# Fitting a nanobody to a YhbY family RNA-binding protein

How can a binder grip a surface of small hydrocarbon side chains while also satisfying the polar groups among them? That was the problem posed by this site on a YhbY family RNA-binding protein from a Spirochaetota bacterium, where a short strand and a helix offered valines, alanines, backbone hydrogen-bonding groups and acidic side chains. All structures and binding effects described here were predicted by computer, not measured in a laboratory.

Target sequence: MNSIPRKKIKYLKACAHGMKPVVLIGKNGLSQAVLNAIDEVLLSHELIKIKFIDCKEERRELAQQIVEKTGSSLVTMIGNVLIIYRQHPEAEKRQYELAAM

Starting nanobody: QVKLQQSGGGLVQPGGSLRLSCAASESISSIDLMGWYRQAPGNQRELVATIRSGGRTRYADSVKGRFTISRDNAKNTVYLQMNNLEPGDTAVYYCNLLRFERNIISGDYWGQGTQVTVSS

Predicted structure:
Amino acid sequence: MNSIPRKKIKYLKACAHGMKPVVLIGKNGLSQAVLNAIDEVLLSHELIKIKFIDCKEERRELAQQIVEKTGSSLVTMIGNVLIIYRQHPEAEKRQYELAAM
Amino acid sequence: QVKLQQSGGGLVQPGGSLRLSCAASESISSIDLMGWYRQAPGNQRELVATIRSGGRTRYADSVKGRFTISRDNAKNTVYLQMNNLEPGDTAVYYCNLLRFERNIISGDYWGQGTQVTVSS
Repeated sequence: MNSIPRKKIKYLKACAHGMKPVVLIGKNGLSQAVLNAIDEVLLSHELIKIKFIDCKEERRELAQQIVEKTGSSLVTMIGNVLIIYRQHPEAEKRQYELAAM
Repeated sequence: QVKLQQSGGGLVQPGGSLRLSCAASESISSIDLMGWYRQAPGNQRELVATIRSGGRTRYADSVKGRFTISRDNAKNTVYLQMNNLEPGDTAVYYCNLLRFERNIISGDYWGQGTQVTVSS
């Protein structure tokens, strides 16, 4: 389970404000190509937004699949927007100061 | 809708080579990401290689130095040159196109699959 302490979630939500989504997800679900693209962006940016289109009933399940299959952590889900975070394994490449919280 | 037509698979001995082709039914515009994935029985589909319109490539560690992805935009075609094939490369190979609009993935298209079998 990739949970983040609430103090750090508040910081990451503020950082994500104004970010553009990297993918639109509809009823077609998640292919391995989409998951690999998400993985690549997580490595580069650590914190990203994903937008769901016309899948209100499916979006919670899809969000869970994304988090599980990418090994990311849920920051929040606001309406049709999912915000996830995955810390870069190399400390020198990390972009967010979670340890100083 | 973009359709992807694959060709070029088959049976080959270890150490041999194959070239896979994937032709798109529509013009492939400048921002799309194309790639090859493979799936062996009982396994999840896995990345083999991708190429962006600018030419930047990415390879799975297991194929680096042996496989080369390339694209010919005039023919709307992506290729996978597979050299030094090993039995572990046996799988169905799928071509993929991710369409980007304003830096957002807006389309996800797959070819029909091509069997590659490397038998000792």

Residues are numbered sequentially along each chain, without an antibody numbering scheme. Initially, the nanobody's third binding loop, CDR3, lay along the target's Val22–Leu24 stretch and reached the helix at Ala33 and Val34. In CDR2, Arg52 and Arg58 formed salt bridges with the helix's Glu40, while framework residues Tyr37 and Trp110 covered the target's Ser31–Ala33 region.

At each step, a script mutated the parent, meaning the best design up to that point. Mutated residues always belong to the nanobody.

## 1. Arg58→Pro/Ile105→Val/Asp108→Ser

Arg58 paired with the target's Asp39 and Glu40, and Ile105 made backbone hydrogen bonds to its Val22 and Leu24. Asp108, in CDR3, hydrogen-bonded to target Ser31 and touched Val34.

At first pass, this combination seemed to hurt predicted binding badly, and the parent was kept. No reliable complex emerged. Proline removed a positive charge and the other mutations shortened interface side chains, so any could have been responsible.

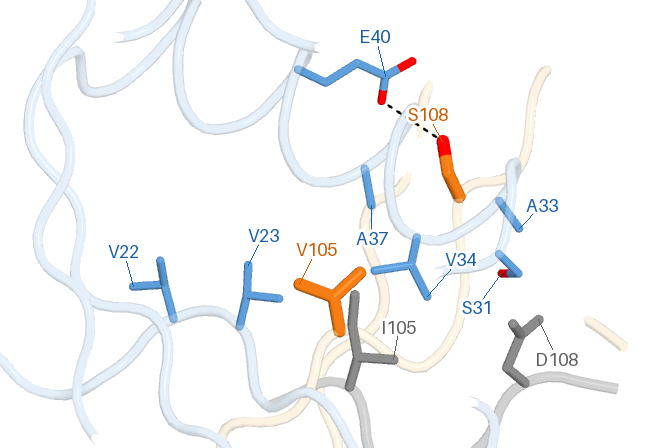
Ile105→Val and Asp108→Ser near target Val22, Val23, Ser31 and Val34, with old side chains gray, new ones orange and target residues blue. Throughout, dashed lines are the polar contacts of just the one model drawn; the text goes by what most predictions agree on, which may be fewer bonds.

## 2. Arg58→Pro/Leu98→Phe/Ile105→Gly

Besides the salt-bridging Arg58 and backbone-bonded Ile105, this step changed Leu98, a CDR3 residue resting against target Ala33.

In this variant, the modelled interaction was greatly weakened, and it was discarded. Its placement was uncertain. Lost charge, an added ring and a floppier backbone were all plausible causes.

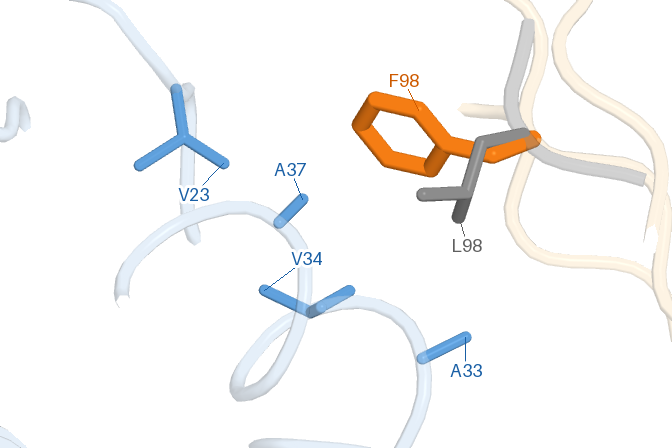
Leu98→Phe near target Ala33, Val34 and Ala37, with the variant laid onto the parent's pose.

## 3. Phe100→Trp

Phe100, in CDR3, had no persistent contact with the target.

Our model estimated that tryptophan diminished binding, so the parent stayed. The larger ring only grazed target Val41, perhaps too little contact to pay for accommodating it.

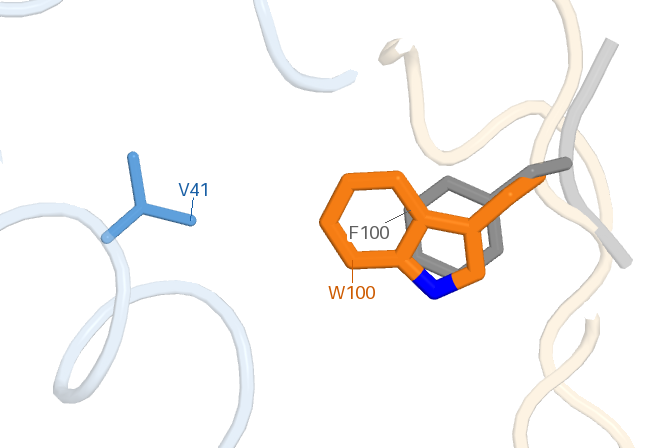
Phe100→Trp beside target Val41.

## 4. Ile105→Leu

Ile105 held target Val22 and Leu24 through its backbone.

Against the target, leucine made for a better predicted binder, which became the parent. The hydrogen bonds remained, and the side chain now nestled against target Val23 and Val34. Leucine has isoleucine's atoms but branches farther from the backbone, which probably let it reach both strand and helix.

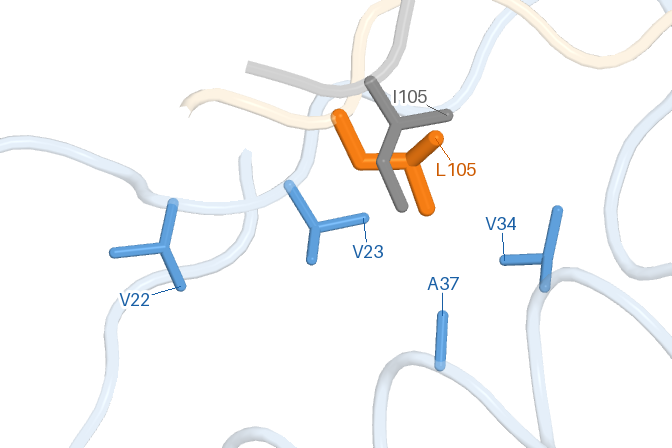
Ile105→Leu among target Val22, Val23, Val34 and Ala37.

## 5. Leu105→Phe

Leu105 now combined backbone bonding with side-chain contacts to target Val23 and Val34.

A quick look at phenylalanine suggested a large drop in predicted binding, and leucine stayed. The model could not place the variant convincingly. A rigid, flat ring may have been too bulky for the space between the valines.

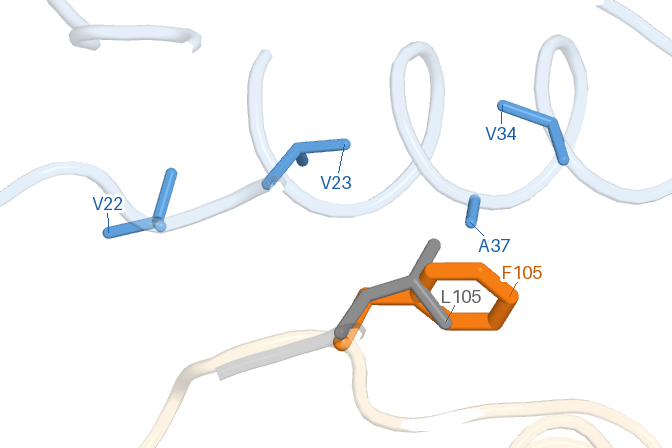
Leu105→Phe near target Val22, Val23, Val34 and Ala37.

## 6. Asn96→Met/Asn103→Ile/Asp108→Leu

In CDR3, Asn96 brushed target Ala33 and Asn103 brushed Val22, while Asp108 hydrogen-bonded to Ser31.

With these three hydrophobic replacements, the computed interaction was much weaker, and the parent stood. No dependable arrangement was found. Leucine's side chain cannot hydrogen-bond to serine, although the other mutations may also have mattered.

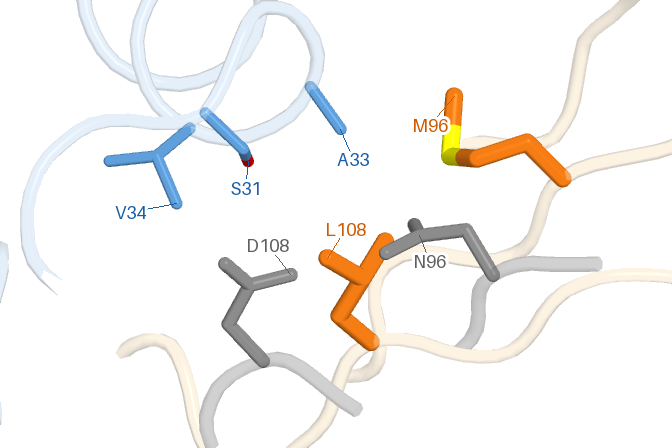
Asp108→Leu and Asn96→Met near target Ser31, Ala33 and Val34.

## 7. Arg58→Lys/Leu105→Phe/Asp108→Trp

In this parent, Arg58 paired with target Glu40, Leu105 lay against Val23 and Val34, and Asp108 bonded to Ser31.

The model estimated that these mutations sharply diminished binding, and none was kept. The nanobody moved elsewhere on the target: Lys58 paired with target Glu58, Phe105 met Leu74, Thr76 and Met77, and Trp108 met Gln64, Val67 and Leu74. The move suggested that the variant no longer suited the original site.

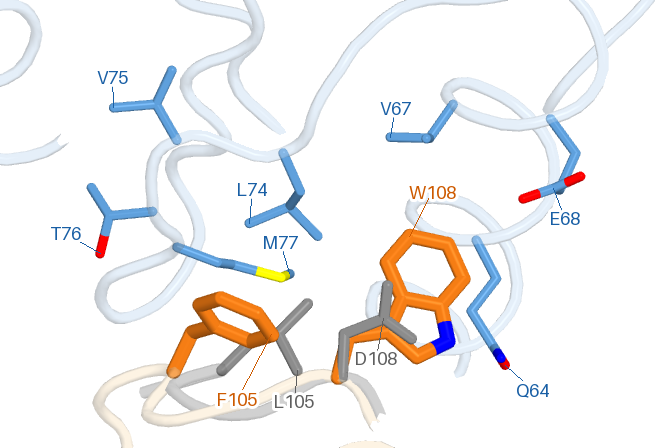
Leu105→Phe and Asp108→Trp near target Gln64, Val67, Leu74, Thr76 and Met77, with the old binder laid onto the new pose.

## 8. Leu105→Ala

This mutation trimmed the side chain touching target Val23 and Val34 to a methyl group.

Alanine made for a far worse predicted binder, so leucine remained. The variant had no trustworthy docked position. Alanine could in principle make the same backbone bonds, so those alone were probably insufficient without hydrocarbon filling the adjacent space.

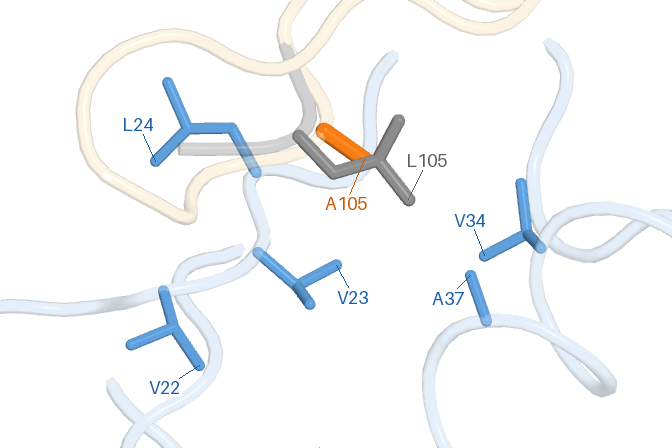
Leu105→Ala near target Val22–Leu24 and Val34, with the variant laid onto the parent's pose.

## 9. Ser106→Thr

Ser106, in CDR3, made only glancing contact with target Leu24.

On a quick reading, threonine seemed to help predicted binding, and it joined the parent. It sat more fully against Leu24. Its extra methyl group likely supplied nonpolar contact, and its branching may have favored an extended backbone.

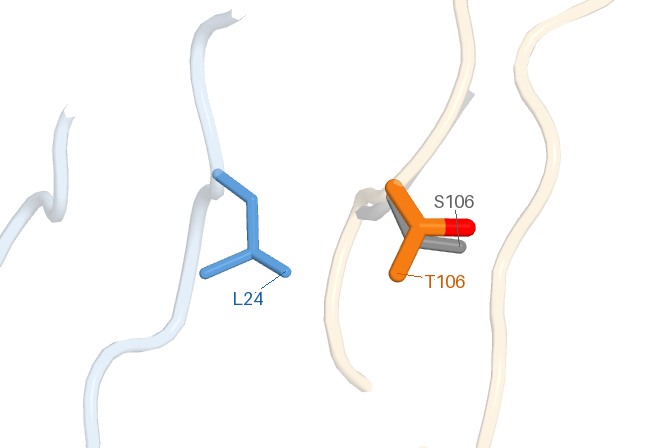
Ser106→Thr beside target Leu24.

## 10. Arg52→Thr

By now, Arg52 only skimmed target Glu40.

In the threonine variant, the modelled interaction was weakened, and arginine was retained. Thr52 made no lasting target contact, and the nanobody's Ile104 lost touch with target Val23. Even a loosely placed positive charge may have helped orient the nanobody beside the acidic helix.

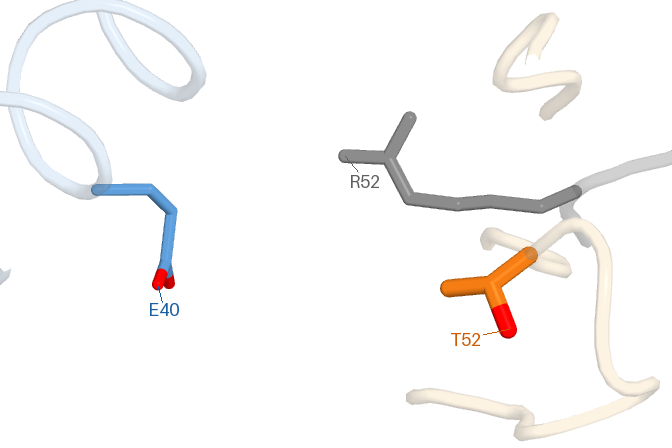
Arg52→Thr near target Glu40.

## 11. Arg58→Lys/Asn96→Met/Leu98→Trp

Arg58 paired with target Glu40, while Asn96 lightly touched Ala33 and Leu98 leaned against it.

Our model estimated that binding fell steeply, leaving the parent unchanged. No credible complex formed. The enlarged side chains at 96 and 98 may have crowded the helix, but neither was tested alone.

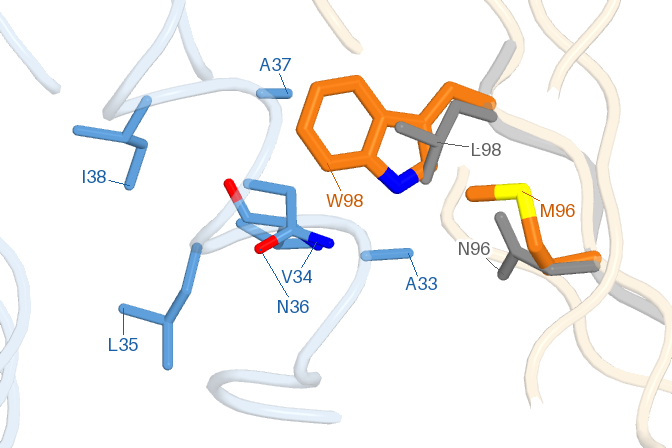
Leu98→Trp and Asn96→Met near target Ala33–Ile38, with the variant laid onto the parent's pose.

## 12. Asn96→Phe/Leu98→Met/Asn103→Gln

Asn96 and Leu98 both faced target Ala33, and Asn103 lay at the edge of Val22.

Against the target, this set made for a much poorer predicted binder and was dropped. Its position was unresolved. Crowding near Ala33 was again possible, since an alanine lets a partner approach the helix closely and may leave little room for growth.

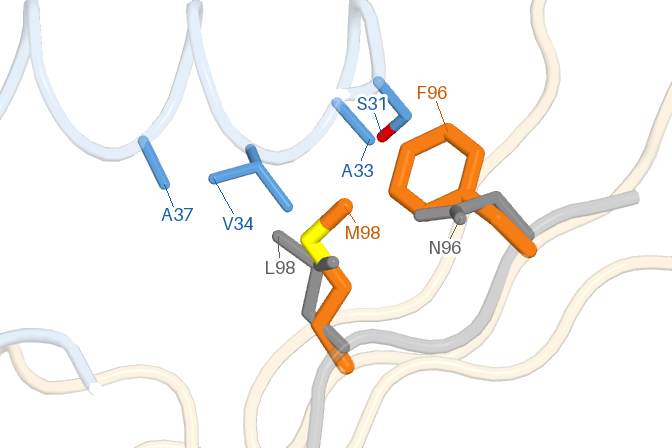
Leu98→Met and Asn96→Phe near target Ser31, Ala33, Val34 and Ala37, with the variant laid onto the parent's pose.

## 13. Asp108→Pro

Asp108 hydrogen-bonded to target Ser31 and lay against Val34.

At first pass, proline seemed to hurt predicted binding severely, and aspartate stayed. The model settled on no reliable complex. Proline removes the carboxylate and constrains the backbone, so either the lost bond or a distorted loop could explain this.

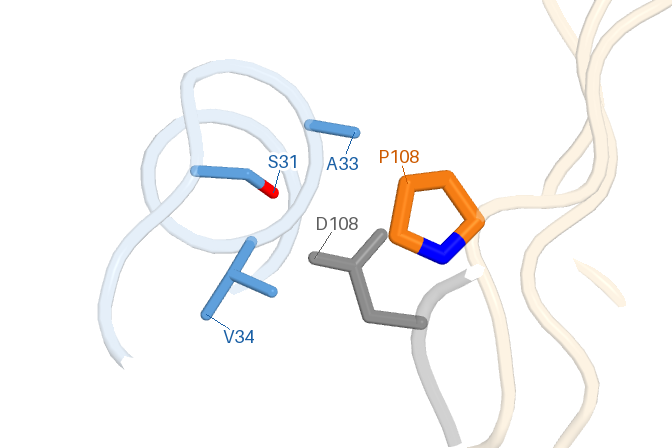
Asp108→Pro near target Ser31, Ala33 and Val34.

## 14. Ile104→Ser

Ile104, in CDR3, covered target Val22, Val23 and Leu24.

In the serine variant, the computed interaction was greatly weakened, and the parent was kept. Ser104 hydrogen-bonded to the backbone of target Pro21 and still touched Val22, while the nanobody's Asn96 settled against target Ala33. These gains apparently could not replace hydrophobic coverage of Val23 and Leu24.

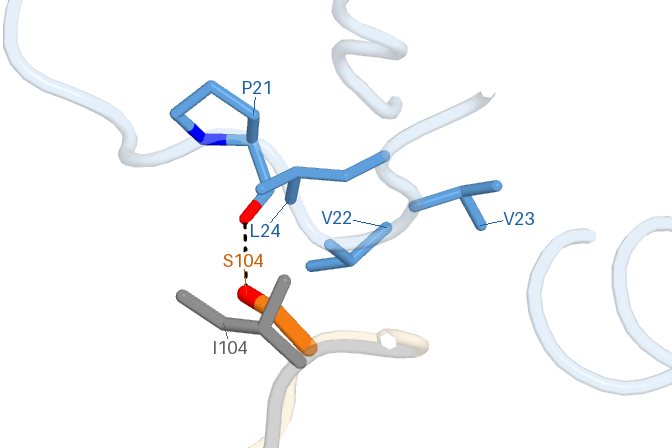
Ile104→Ser beside target Pro21, Val22, Val23 and Leu24.

## 15. Ile104→Met

Methionine was next to replace the isoleucine spanning target Val22–Leu24.

Our model estimated that binding was essentially unchanged, so isoleucine stayed. Met104 kept those contacts and also reached target Pro21. A flexible nonpolar chain could apparently do the same job, though its extra reach brought no clear benefit.

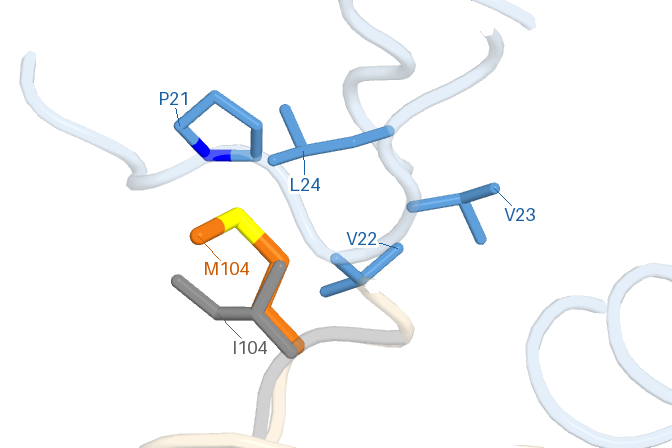
Ile104→Met beside target Pro21, Val22, Val23 and Leu24.

## 16. Ile104→Phe

This step put an aromatic ring in place of the side chain lying across target Val22–Leu24.

Phenylalanine made for a far worse predicted binder and was rejected. Phe104 touched only Leu24, and the nanobody's Leu105 lost its bond to target Val22 and its contact with Val23. Arg58 traded target Glu40 for Asp39 and Asn36, which the nanobody's Leu47 also met. The ring seemed to have shifted the interface, partly undoing the backbone pairing.

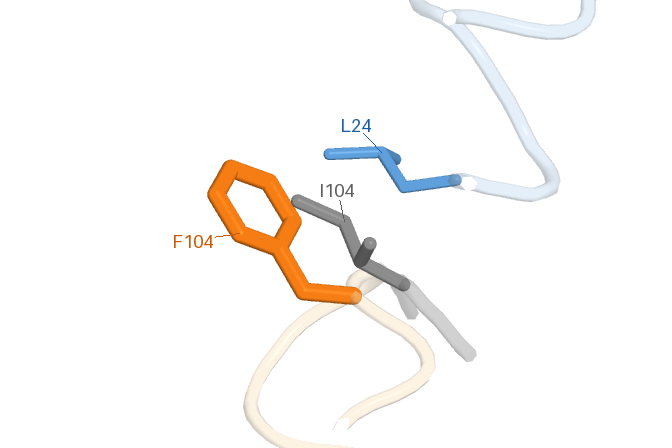
Ile104→Phe beside target Leu24, with the old binder laid onto the new pose.

## 17. Leu33→Thr/Arg58→Lys/Phe100→Trp

Neither the nanobody's Leu33, in CDR1, nor its Phe100 touched the target consistently, while Arg58 paired with target Glu40.

Taken together, the mutations seemed to help predicted binding, and this variant became the parent. Lys58 kept the salt bridge, Thr33 stayed clear of the target, and Trp100 lay against target Ala37 and Val41. Meanwhile, Ile104 lost contact with target Val23, as did Thr106 with Leu24.

Tryptophan alone had been unfavorable in step 3, on an earlier parent. Its companions or the intervening mutations may have helped seat the ring, but no single change could be credited.

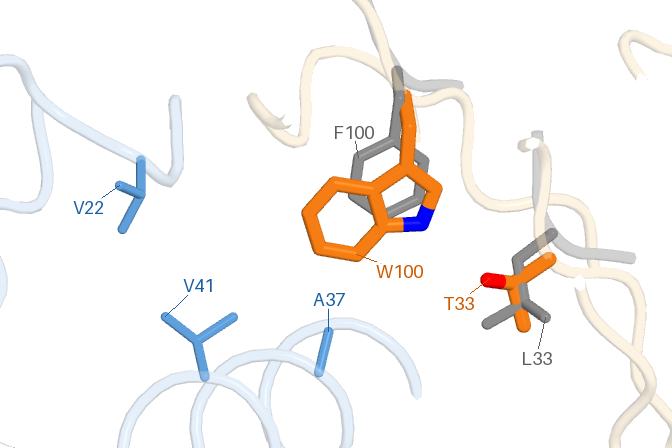
Phe100→Trp and Leu33→Thr with target Val22, Ala37 and Val41.

## 18. Leu98→Glu/Leu105→Ile/Asp108→Asn

Leu98 rested on target Ala33, Leu105 bridged Val23 and Val34, and Asp108 bonded to Ser31.

In this variant, the predicted interaction was much weaker, and the parent stood. No convincing placement emerged. Glutamate put a charge beside a nonpolar surface, isoleucine reversed step 4, and asparagine neutralized Ser31's partner, so the causes could not be separated.

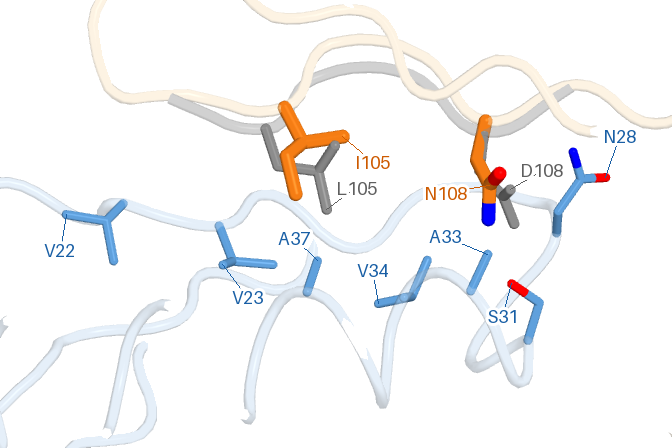
Leu105→Ile and Asp108→Asn near target Val23, Ser31 and Val34, with the variant laid onto the parent's pose.

## What this target wants from a binder

The best design came from step 17 and carried Leu33→Thr/Arg58→Lys/Phe100→Trp/Ile105→Leu/Ser106→Thr. It was predicted to bind far better than the starting nanobody, with a confidently modelled interface.

Final nanobody: QVKLQQSGGGLVQPGGSLRLSCAASESISSIDTMGWYRQAPGNQRELVATIRSGGRTKYADSVKGRFTISRDNAKNTVYLQMNNLEPGDTAVYYCNLLRWERNILTGDYWGQGTQVTVSS

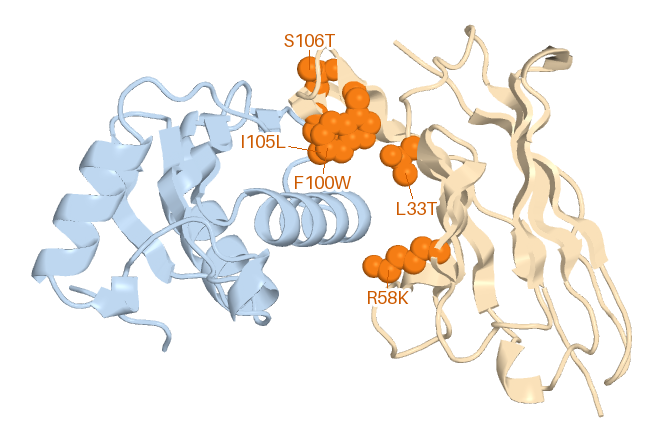
The final complex, with the target pale blue, the binder pale orange and side chains that differ from the start as orange spheres.

The predictions favored a CDR3 paired by its backbone with target Val22 and Leu24 and supported by medium-sized aliphatic side chains. Leucine suited binder position 105, between target Val23 and Val34, while isoleucine or methionine suited 104. Threonine was favored over serine at 106, although its Leu24 contact did not persist.

Along the helix, the favored design kept Leu98 against target Ala33 and Asp108 bonded to Ser31. Framework Tyr37 and Trp110 flanked Ala33, with Tyr37 also hydrogen-bonding to target Asn36. Positive charges at binder positions 52 and 58 complemented target Glu40. Trp100 covered target Ala37 and Val41, but was favored only in combination.

The predictions argued against phenylalanine at 104 or 105, shrinking those residues to serine or alanine respectively, proline at 108, and removing the charge at 52. Added bulk at 96 and 98 was also suspect, though tested only alongside other mutations. Overall, they favored closely fitted hydrocarbon at the center, with the surrounding hydrogen bonds and salt bridges preserved.